# Antibody replacements at a helical site on a Massilia hydrolase

An arginine on a helix of the target, ADP-ribosyl-(dinitrogen reductase) hydrolase from Massilia, lay at the centre of the site addressed by this antibody Fv. A lysine and a tyrosine followed along the helix, and strand valines formed a nonpolar patch beside it.

Target sequence: MITAAEIEQCFMNREGGLCVDTRAHHLTDPLTNWFVAKTDQNRVLKIMFVPVKDGVELKSAYEATVEICRIYNKYAKP

Starting Fv: VH: QVQLVQSGAEVKKPGSSVKVSCKASGGTSSNDVTSWVRQAPGQGLEWMGGIHPKYGLTNYAQKFQGRVTITADESTSTAYMELSSLRSEDTAVYYCARYDDRTYDDGMDVWGQGTTVTVSS VL: QSVLTQPPSVSEAPRQRVTISCSGSSSNIGGNDVNWYQQLPGKAPKLLIYYDDERASGVSDRFSGSKSGTSASLAISGLQSEDEADYYCAAFDDSRNAWVFGGGTQLTVL

Backbone model:
Amino acid sequence: MITAAEIEQCFMNREGGLCVDTRAHHLTDPLTNWFVAKTDQNRVLKIMFVPVKDGVELKSAYEATVEICRIYNKYAKP
Amino acid sequence: QVQLVQSGAEVKKPGSSVKVSCKASGGTSSNDVTSWVRQAPGQGLEWMGGIHPKYGLTNYAQKFQGRVTITADESTSTAYMELSSLRSEDTAVYYCARYDDRTYDDGMDVWGQGTTVTVSS
Amino acid sequence: QSVLTQPPSVSEAPRQRVTISCSGSSSNIGGNDVNWYQQLPGKAPKLLIYYDDERASGVSDRFSGSKSGTSASLAISGLQSEDEADYYCAAFDDSRNAWVFGGGTQLTVL
Repeated sequence: MITAAEIEQCFMNREGGLCVDTRAHHLTDPLTNWFVAKTDQNRVLKIMFVPVKDGVELKSAYEATVEICRIYNKYAKP
Repeated sequence: QVQLVQSGAEVKKPGSSVKVSCKASGGTSSNDVTSWVRQAPGQGLEWMGGIHPKYGLTNYAQKFQGRVTITADESTSTAYMELSSLRSEDTAVYYCARYDDRTYDDGMDVWGQGTTVTVSS
Repeated sequence: QSVLTQPPSVSEAPRQRVTISCSGSSSNIGGNDVNWYQQLPGKAPKLLIYYDDERASGVSDRFSGSKSGTSASLAISGLQSEDEADYYCAAFDDSRNAWVFGGGTQLTVL
């Protein structure tokens, strides 16, 4: 179970850029952004959100996998 | 240009374990995922699992869960795959393959030469 | 049993065109990009196509890929004897959290 505190830690701890919610050829929602980051306890999560006025709207959070991390590190933009 | 060199052929008895190494040269990144893929004689390719060294994450195909361990030593640019409780059905060529983070290609674009593991009594 | 379905073999004359089909499901080809690999006899596989239809570096424009729904196709035009190989489709499968391959297709150039 992923807690709100863990999600907030991932936003605070993000060191990389952002991805859109799909690979380059198959965008499904160009407004949804995502990133991979660690919680304070080194749990690795994928965080998906939409930027809104004055913040973000959280869409989902998952445990990151090897494939999720591979895609993030290759394609994230600052 | 990255090259992958694997350890040599192994002959093993049923019930034992094998550990295959895969050393990378020619420039590497901690973001380079290494996958392990095997091919039994006359059969197709079968993905076993992979490792992301930066995050220390591994994932395994369900078929191998509990028998396979994939590790990496970044100081030597070497990945390892260990398969335990070997059976005759594990006789195969074992490949390592990498997703080179520095190229525009998106796939397993660098492959080792393969390591033949033969399991027989 | 392979997760993705390919014909076991195809054959065609030199300079002609052949297609190799690959059938999957919504958890793999339907939601994720298809890669194609060539394996020459006795060699390691080589990446040919990624993103359904993008050629890997150094791959001839005689090779092309396509996808529709949960099926993909590799086409090879201007067939040459050096194209004789086994060809594998591959995709990430979200439900398995794993890469899955087709069973492979042996191409013979007659």

All structures and binding effects described here were computed, and none was measured. Heavy- and light-chain residues carry the prefixes H: and L:, target residues carry none, and numbering is sequential along each chain. Each step was compared with the template, the best design up to that point.

At the start, CDR-H2 covered V36, V44 and C69, while CDR-H3 engaged R70, K74 and Y75. The light chain reached R23, T65, E67 and Y75.

## Step 1: H:N59Y + L:Y51L

H:N59Y + L:Y51L was predicted to impair binding severely, and the template was kept. H:N59 in CDR-H2 had hydrogen-bonded to the V66 backbone, and L:Y51 in CDR-L2 to Y75. The variant could not be placed reliably. Tyrosine may have been too long to replace the asparagine, although the two effects were not separated.

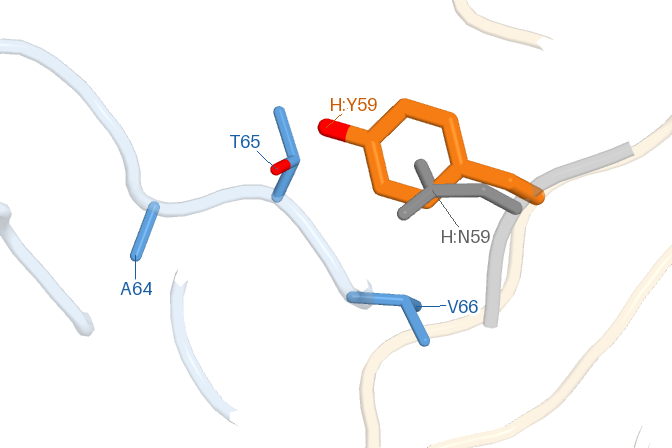
H:N59Y is shown near A64, T65 and V66, with the old side chain gray, the new one orange and target residues blue. Each close-up shows one of several predicted models, with close polar atoms joined by dashes; a bond that most other predictions lack is treated as absent in the text.

## Step 2: H:Y99D

H:Y99D was expected to reduce affinity and was dropped. This CDR-H3 tyrosine had rested against R70. Aspartate kept that contact and formed salt bridges with R70 and K74, but the H:T103 backbone lost its hydrogen bond to K74. The new charge pairs perhaps failed to repay the cost of desolvating a carboxylate and removing a ring.

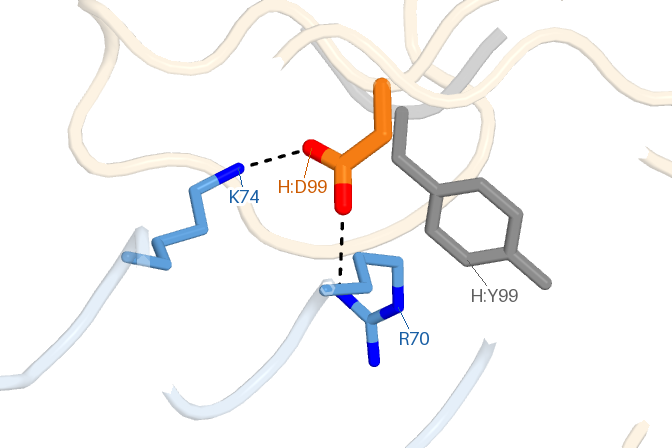
H:Y99D is shown with R70 and K74.

## Step 3: H:Y55F

H:Y55F was predicted to improve binding and entered the template. The CDR-H2 tyrosine had lain against V36, V44 and C69 and hydrogen-bonded to N73. Phenylalanine gave up that bond, kept the packing and added K38. Elsewhere, H:D101 met K74 and L:W99 gained a hydrogen bond to E67. This largely nonpolar patch apparently suited the ring better without its hydroxyl.

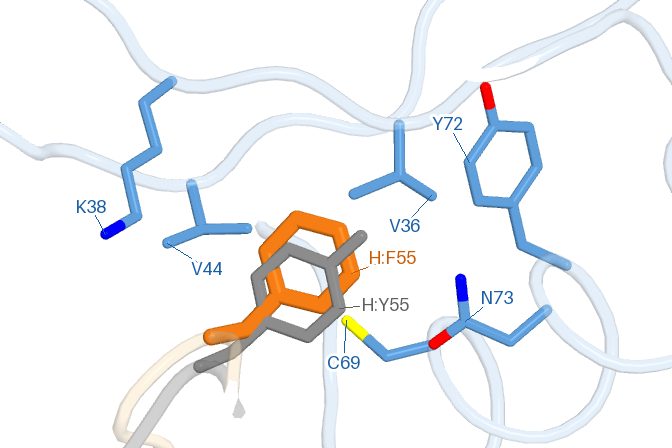
H:Y55F is shown among V36, K38, V44, C69, Y72 and N73.

## Step 4: H:D105N + H:D106Y

H:D105N + H:D106Y was expected to reduce affinity sharply, so neither was retained. In CDR-H3, H:D105 had bonded to K74 through its backbone. H:D106 had formed a salt bridge with R70, hydrogen-bonded to Y75 and leaned on K74 and Y75. No dependable pose emerged. Since asparagine could still offer the backbone bond, loss of the H:D106 carboxylate seemed the likelier cause.

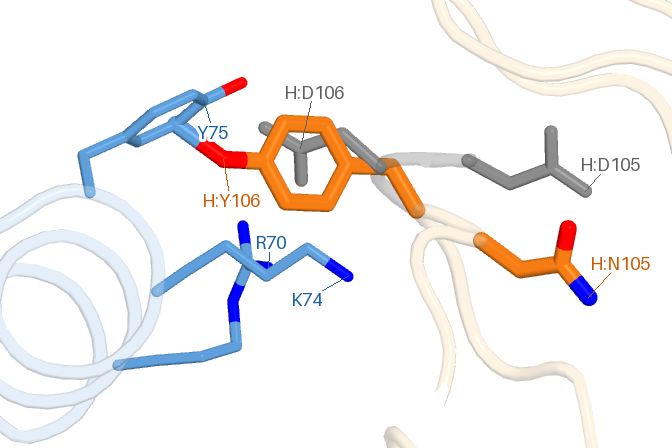
H:D105N + H:D106Y is shown beside R70, K74 and Y75.

## Step 5: H:D106S + L:N97S

H:D106S + L:N97S was predicted to impair binding greatly and was discarded. Serine lacked the charge that had paired H:D106 with R70, and the CDR-L3 replacement shortened a side chain that had touched T65. Either could have contributed, and the complex was too uncertain for new contacts to be assigned.

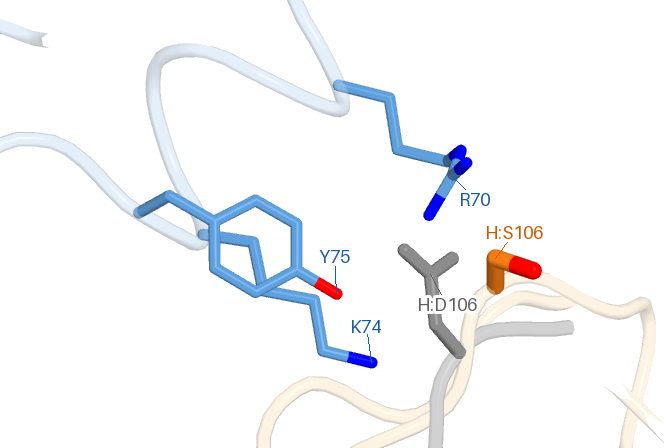
H:D106S is shown with R70, K74 and Y75.

## Step 6: H:K54S + H:D105G + L:Y51M

Together, H:K54S + H:D105G + L:Y51M were expected to reduce affinity, leaving the template unchanged. H:S54 made a backbone hydrogen bond to K38, which the lysine had only grazed, and H:G105 preserved the backbone bond to K74. L:M51 lost the tyrosine's bond to Y75, while the H:Y104 backbone gained one. The contacts of H:D101 with K74 and the packing of H:D106 against Y75 disappeared, as did the L:W99 bond to E67. Glycine may have loosened CDR-H3, but it was not tested alone.

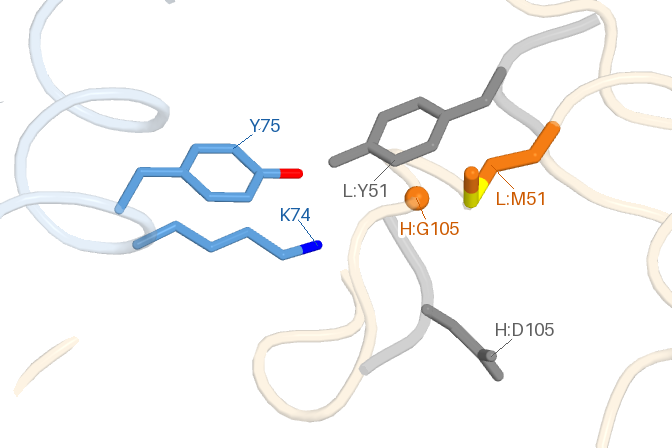
H:D105G + L:Y51M is shown near K74 and Y75.

## Step 7: H:Y99F + H:Y104D + H:D105E

H:Y99F + H:Y104D + H:D105E was expected to enhance affinity, and all three were carried forward. As with their predecessors, H:F99 rested on R70, H:D104 brushed K74, and the H:E105 backbone bonded to K74. H:D101 gained a hydrogen bond to the K74 backbone, while L:W99 lost its bond to E67. A more acidic loop plausibly complemented this basic stretch of helix, though no single replacement could be credited.

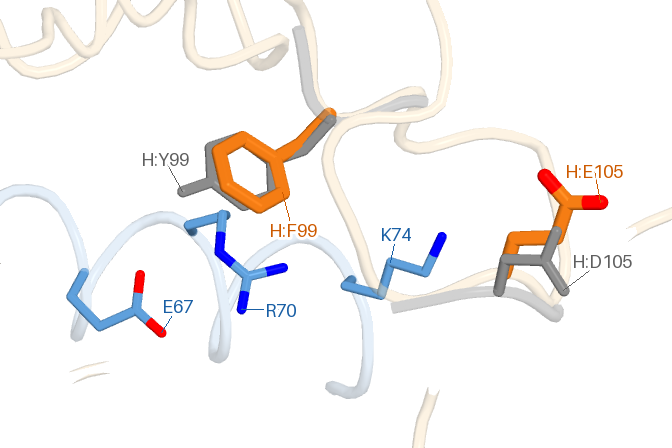
H:Y99F + H:D105E is shown with E67, R70 and K74.

## Step 8: H:K54G + H:R102S

H:K54G + H:R102S was predicted to improve binding and gave the next template. H:K54 had made glancing contact with E15 and K38, and glycine grazed only K38. Neither H:R102 nor its serine replacement engaged the target steadily, but H:D106 gained packing against K74. The direct contacts explained little. Removing positive charges may have eased repulsion from the site's basic residues.

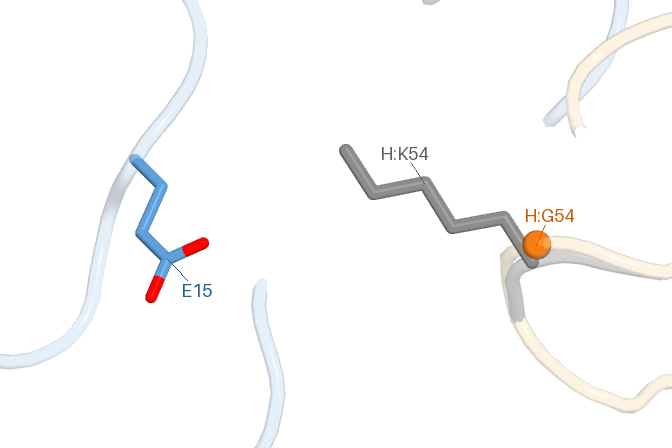
H:K54G is shown near E15.

## Step 9: H:V33L + H:H52N + H:D106L

H:V33L + H:H52N + H:D106L was expected to reduce affinity drastically and was set aside. H:V33 in CDR-H1 had contacted V66 and R70, H:H52 in CDR-H2 had touched C69 and bonded to N73, and H:D106 had held R70 and Y75. With all three altered and no credible pose, the loss could not be apportioned.

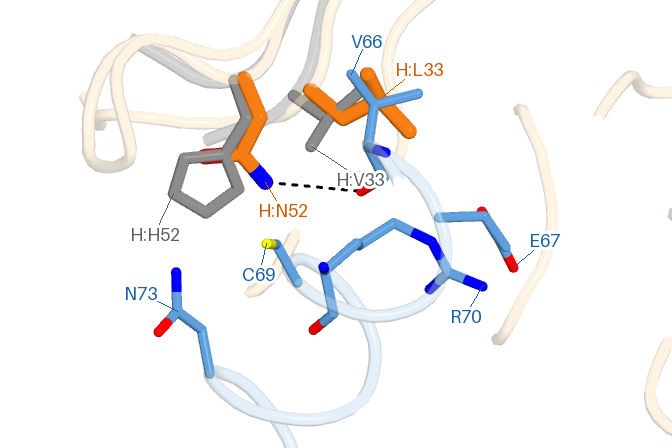
H:V33L + H:H52N is shown with V66, E67, C69, R70 and N73.

## Step 10: H:D106F

On its own, H:D106F was predicted to impair binding severely, so the aspartate stayed. Phenylalanine still lay against K74 and Y75 but made neither the R70 salt bridge nor the Y75 hydrogen bond. This isolated change suggested that packing could not substitute for the polar interactions of the carboxylate.

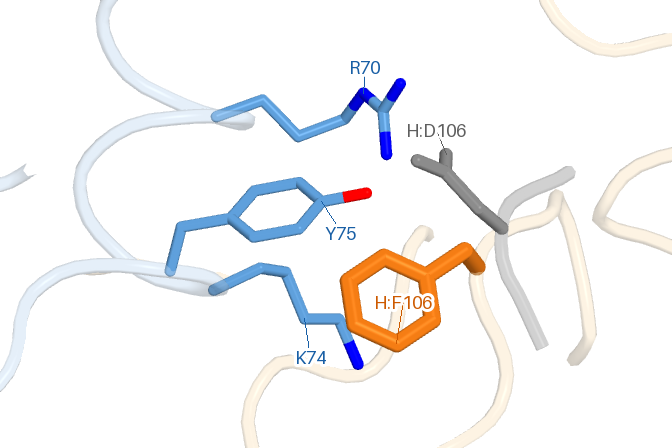
H:D106F is shown beside R70, K74 and Y75.

## Step 11: H:F55Y + H:L57M + H:D106W

H:F55Y + H:L57M + H:D106W was expected to reduce affinity greatly and was not adopted. H:Y55 exchanged contacts with V36 and Y72 for K38, and H:M57 exchanged V44 for C69. H:W106 lay against I71, K74 and Y75 without the aspartate's polar bonds. A new salt bridge from H:D101 to K77 and a hydrogen bond from L:N32 to R23 evidently did not compensate.

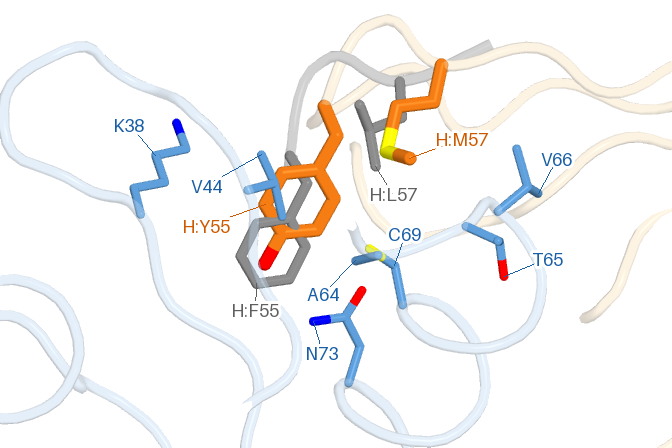
H:F55Y + H:L57M is shown among K38, V44, A64, T65, V66, C69 and N73.

## Step 12: H:N31Y + H:L57D

H:N31Y + H:L57D was predicted to impair binding heavily, and the template stood. H:N31 in CDR-H1 had touched N73, while H:L57 in CDR-H2 had covered V44, A64 and T65. The variant's placement was unreliable. A charge on that mostly nonpolar surface was probably costly, although the bulkier H:Y31 may also have interfered.

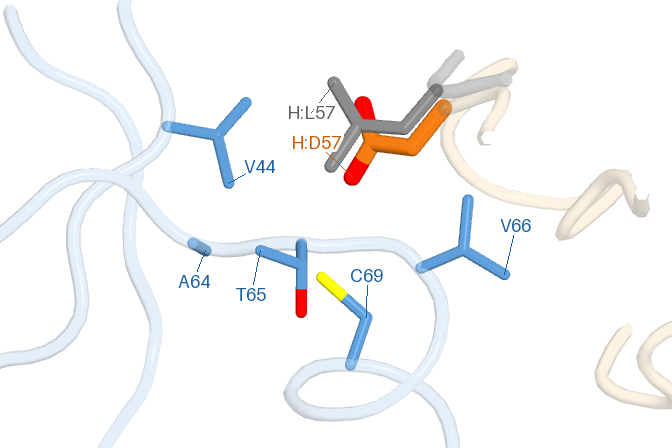
H:L57D, overlaid on the template's pose, is shown with V44, A64, T65, V66 and C69.

## Step 13: H:F55W + L:Y51V

H:F55W + L:Y51V was expected to enhance affinity, and both joined the template. Tryptophan kept the phenylalanine's contacts with V36, V44, C69 and Y72, extended to A37 and K38, and hydrogen-bonded to N73. L:V51 lost the bond to Y75 and scarcely reached it. The indole, combining a broad nonpolar face with a hydrogen-bond donor, offered a plausible explanation, but this step did not separate the pair.

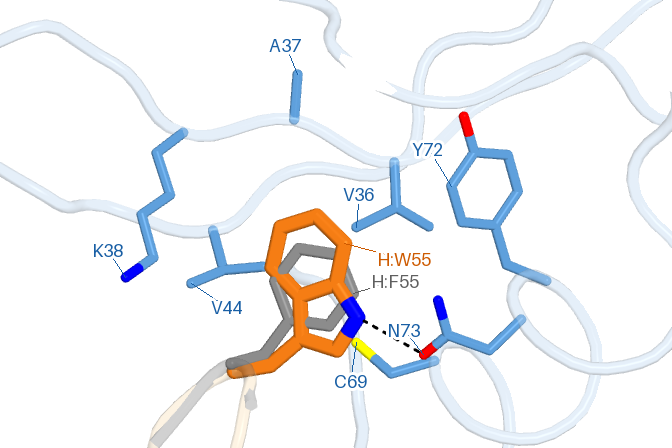
H:F55W is shown among V36, A37, K38, V44, C69, Y72 and N73.

## Step 14: H:F99Y + H:D101Q

H:F99Y + H:D101Q was predicted to leave binding essentially unchanged, and the template was retained. H:Y99 rested on R70 as phenylalanine had, and H:Q101, like aspartate, only skimmed R70, N73 and K74. L:W99 regained its hydrogen bond to E67 without evident net benefit.

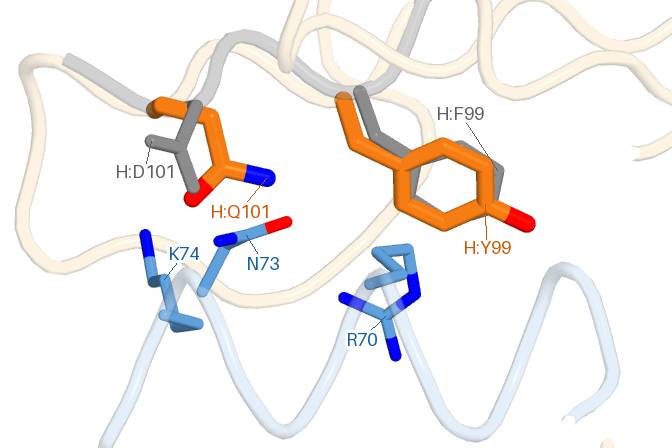
H:F99Y + H:D101Q is shown with R70, N73 and K74.

## Step 15: H:L57F + H:D104N

H:L57F + H:D104N was expected to reduce affinity steeply and was rejected. H:F57 kept the leucine's contacts with V44, A64 and T65 and added V66, while H:N104 remained at the fringe of K74. These contacts did not explain the loss. Crowding by the ring and removal of a negative charge were both possible causes.

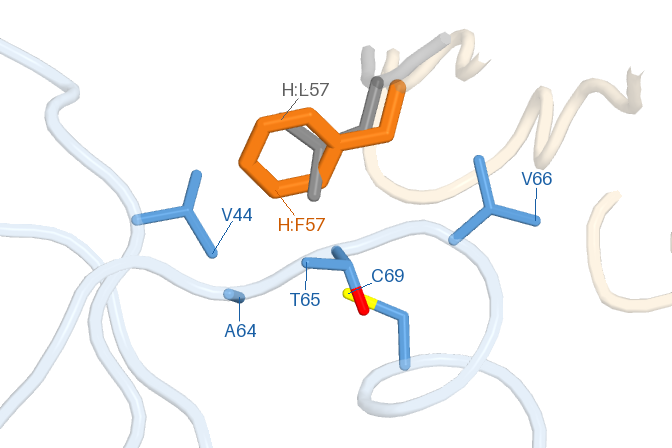
H:L57F is shown near V44, A64, T65, V66 and C69.

## Step 16: H:W55Y

H:W55Y was predicted to impair binding severely, so tryptophan remained. Tyrosine touched V36, K38, V44 and C69 but lost A37, Y72 and the bond to N73. In addition, H:L57 left A64 and T65, and H:N59 lost its bond to the V66 backbone. The indole therefore appeared to help seat the neighbouring CDR-H2 residues as well.

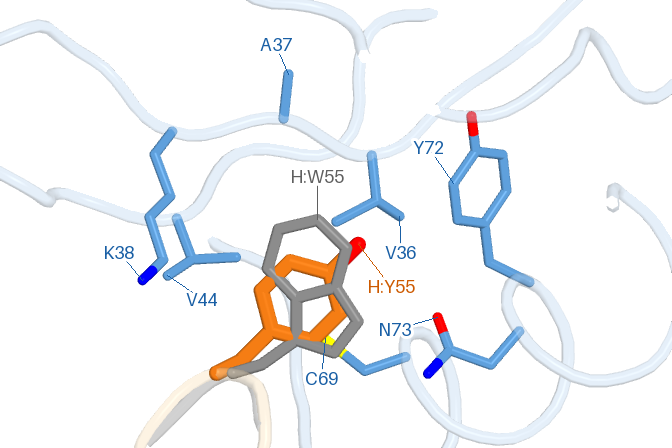
H:W55Y is shown among V36, A37, K38, V44, C69, Y72 and N73.

## H:K54G + H:Y55W + H:Y99F + H:R102S + H:Y104D + H:D105E + L:Y51V

The best design was the template from step 13, which also carried replacements from steps 7 and 8. Its interface was modelled with confidence, and it was predicted to bind far better than the starting Fv.

Final Fv: VH: QVQLVQSGAEVKKPGSSVKVSCKASGGTSSNDVTSWVRQAPGQGLEWMGGIHPGWGLTNYAQKFQGRVTITADESTSTAYMELSSLRSEDTAVYYCARFDDSTDEDGMDVWGQGTTVTVSS VL: QSVLTQPPSVSEAPRQRVTISCSGSSSNIGGNDVNWYQQLPGKAPKLLIYVDDERASGVSDRFSGSKSGTSASLAISGLQSEDEADYYCAAFDDSRNAWVFGGGTQLTVL

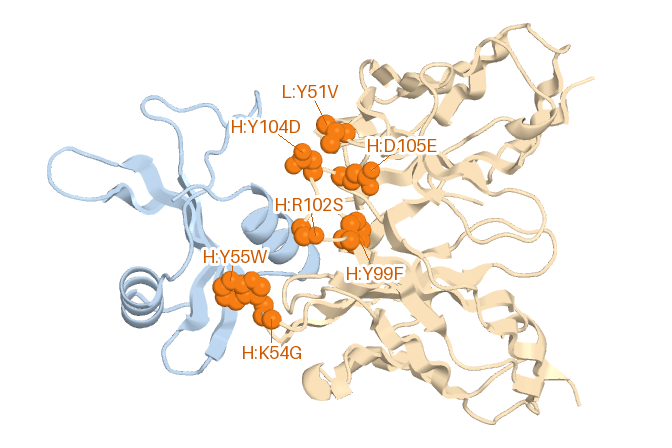
The final complex is shown with the target pale blue, the Fv pale orange and side chains differing from the start as orange spheres.

On the nonpolar patch, the predictions favored a large aromatic residue that could also bond to N73, namely H:W55, with tyrosine the poorest of the three rings tried. Beside it they retained the aliphatic H:L57 and H:V33 and the hydrogen-bonding H:H52 and H:N59, although these were replaced only in combinations. CDR-L3 supplied packing against T65 and E67, whereas the L:Y51 bond to Y75 was dispensable in the final design.

Along the basic stretch of helix, the predictions favored the H:D106 carboxylate between R70 and Y75, a ring such as H:F99 against R70, and CDR-H3 backbone bonds to K74. Combinations that added acidic residues or removed basic ones at the periphery also fared well in steps 7 and 8. The predictions argued against aspartate in place of H:F99, probably against charge or extra bulk at H:L57, and most consistently against any uncharged replacement of H:D106.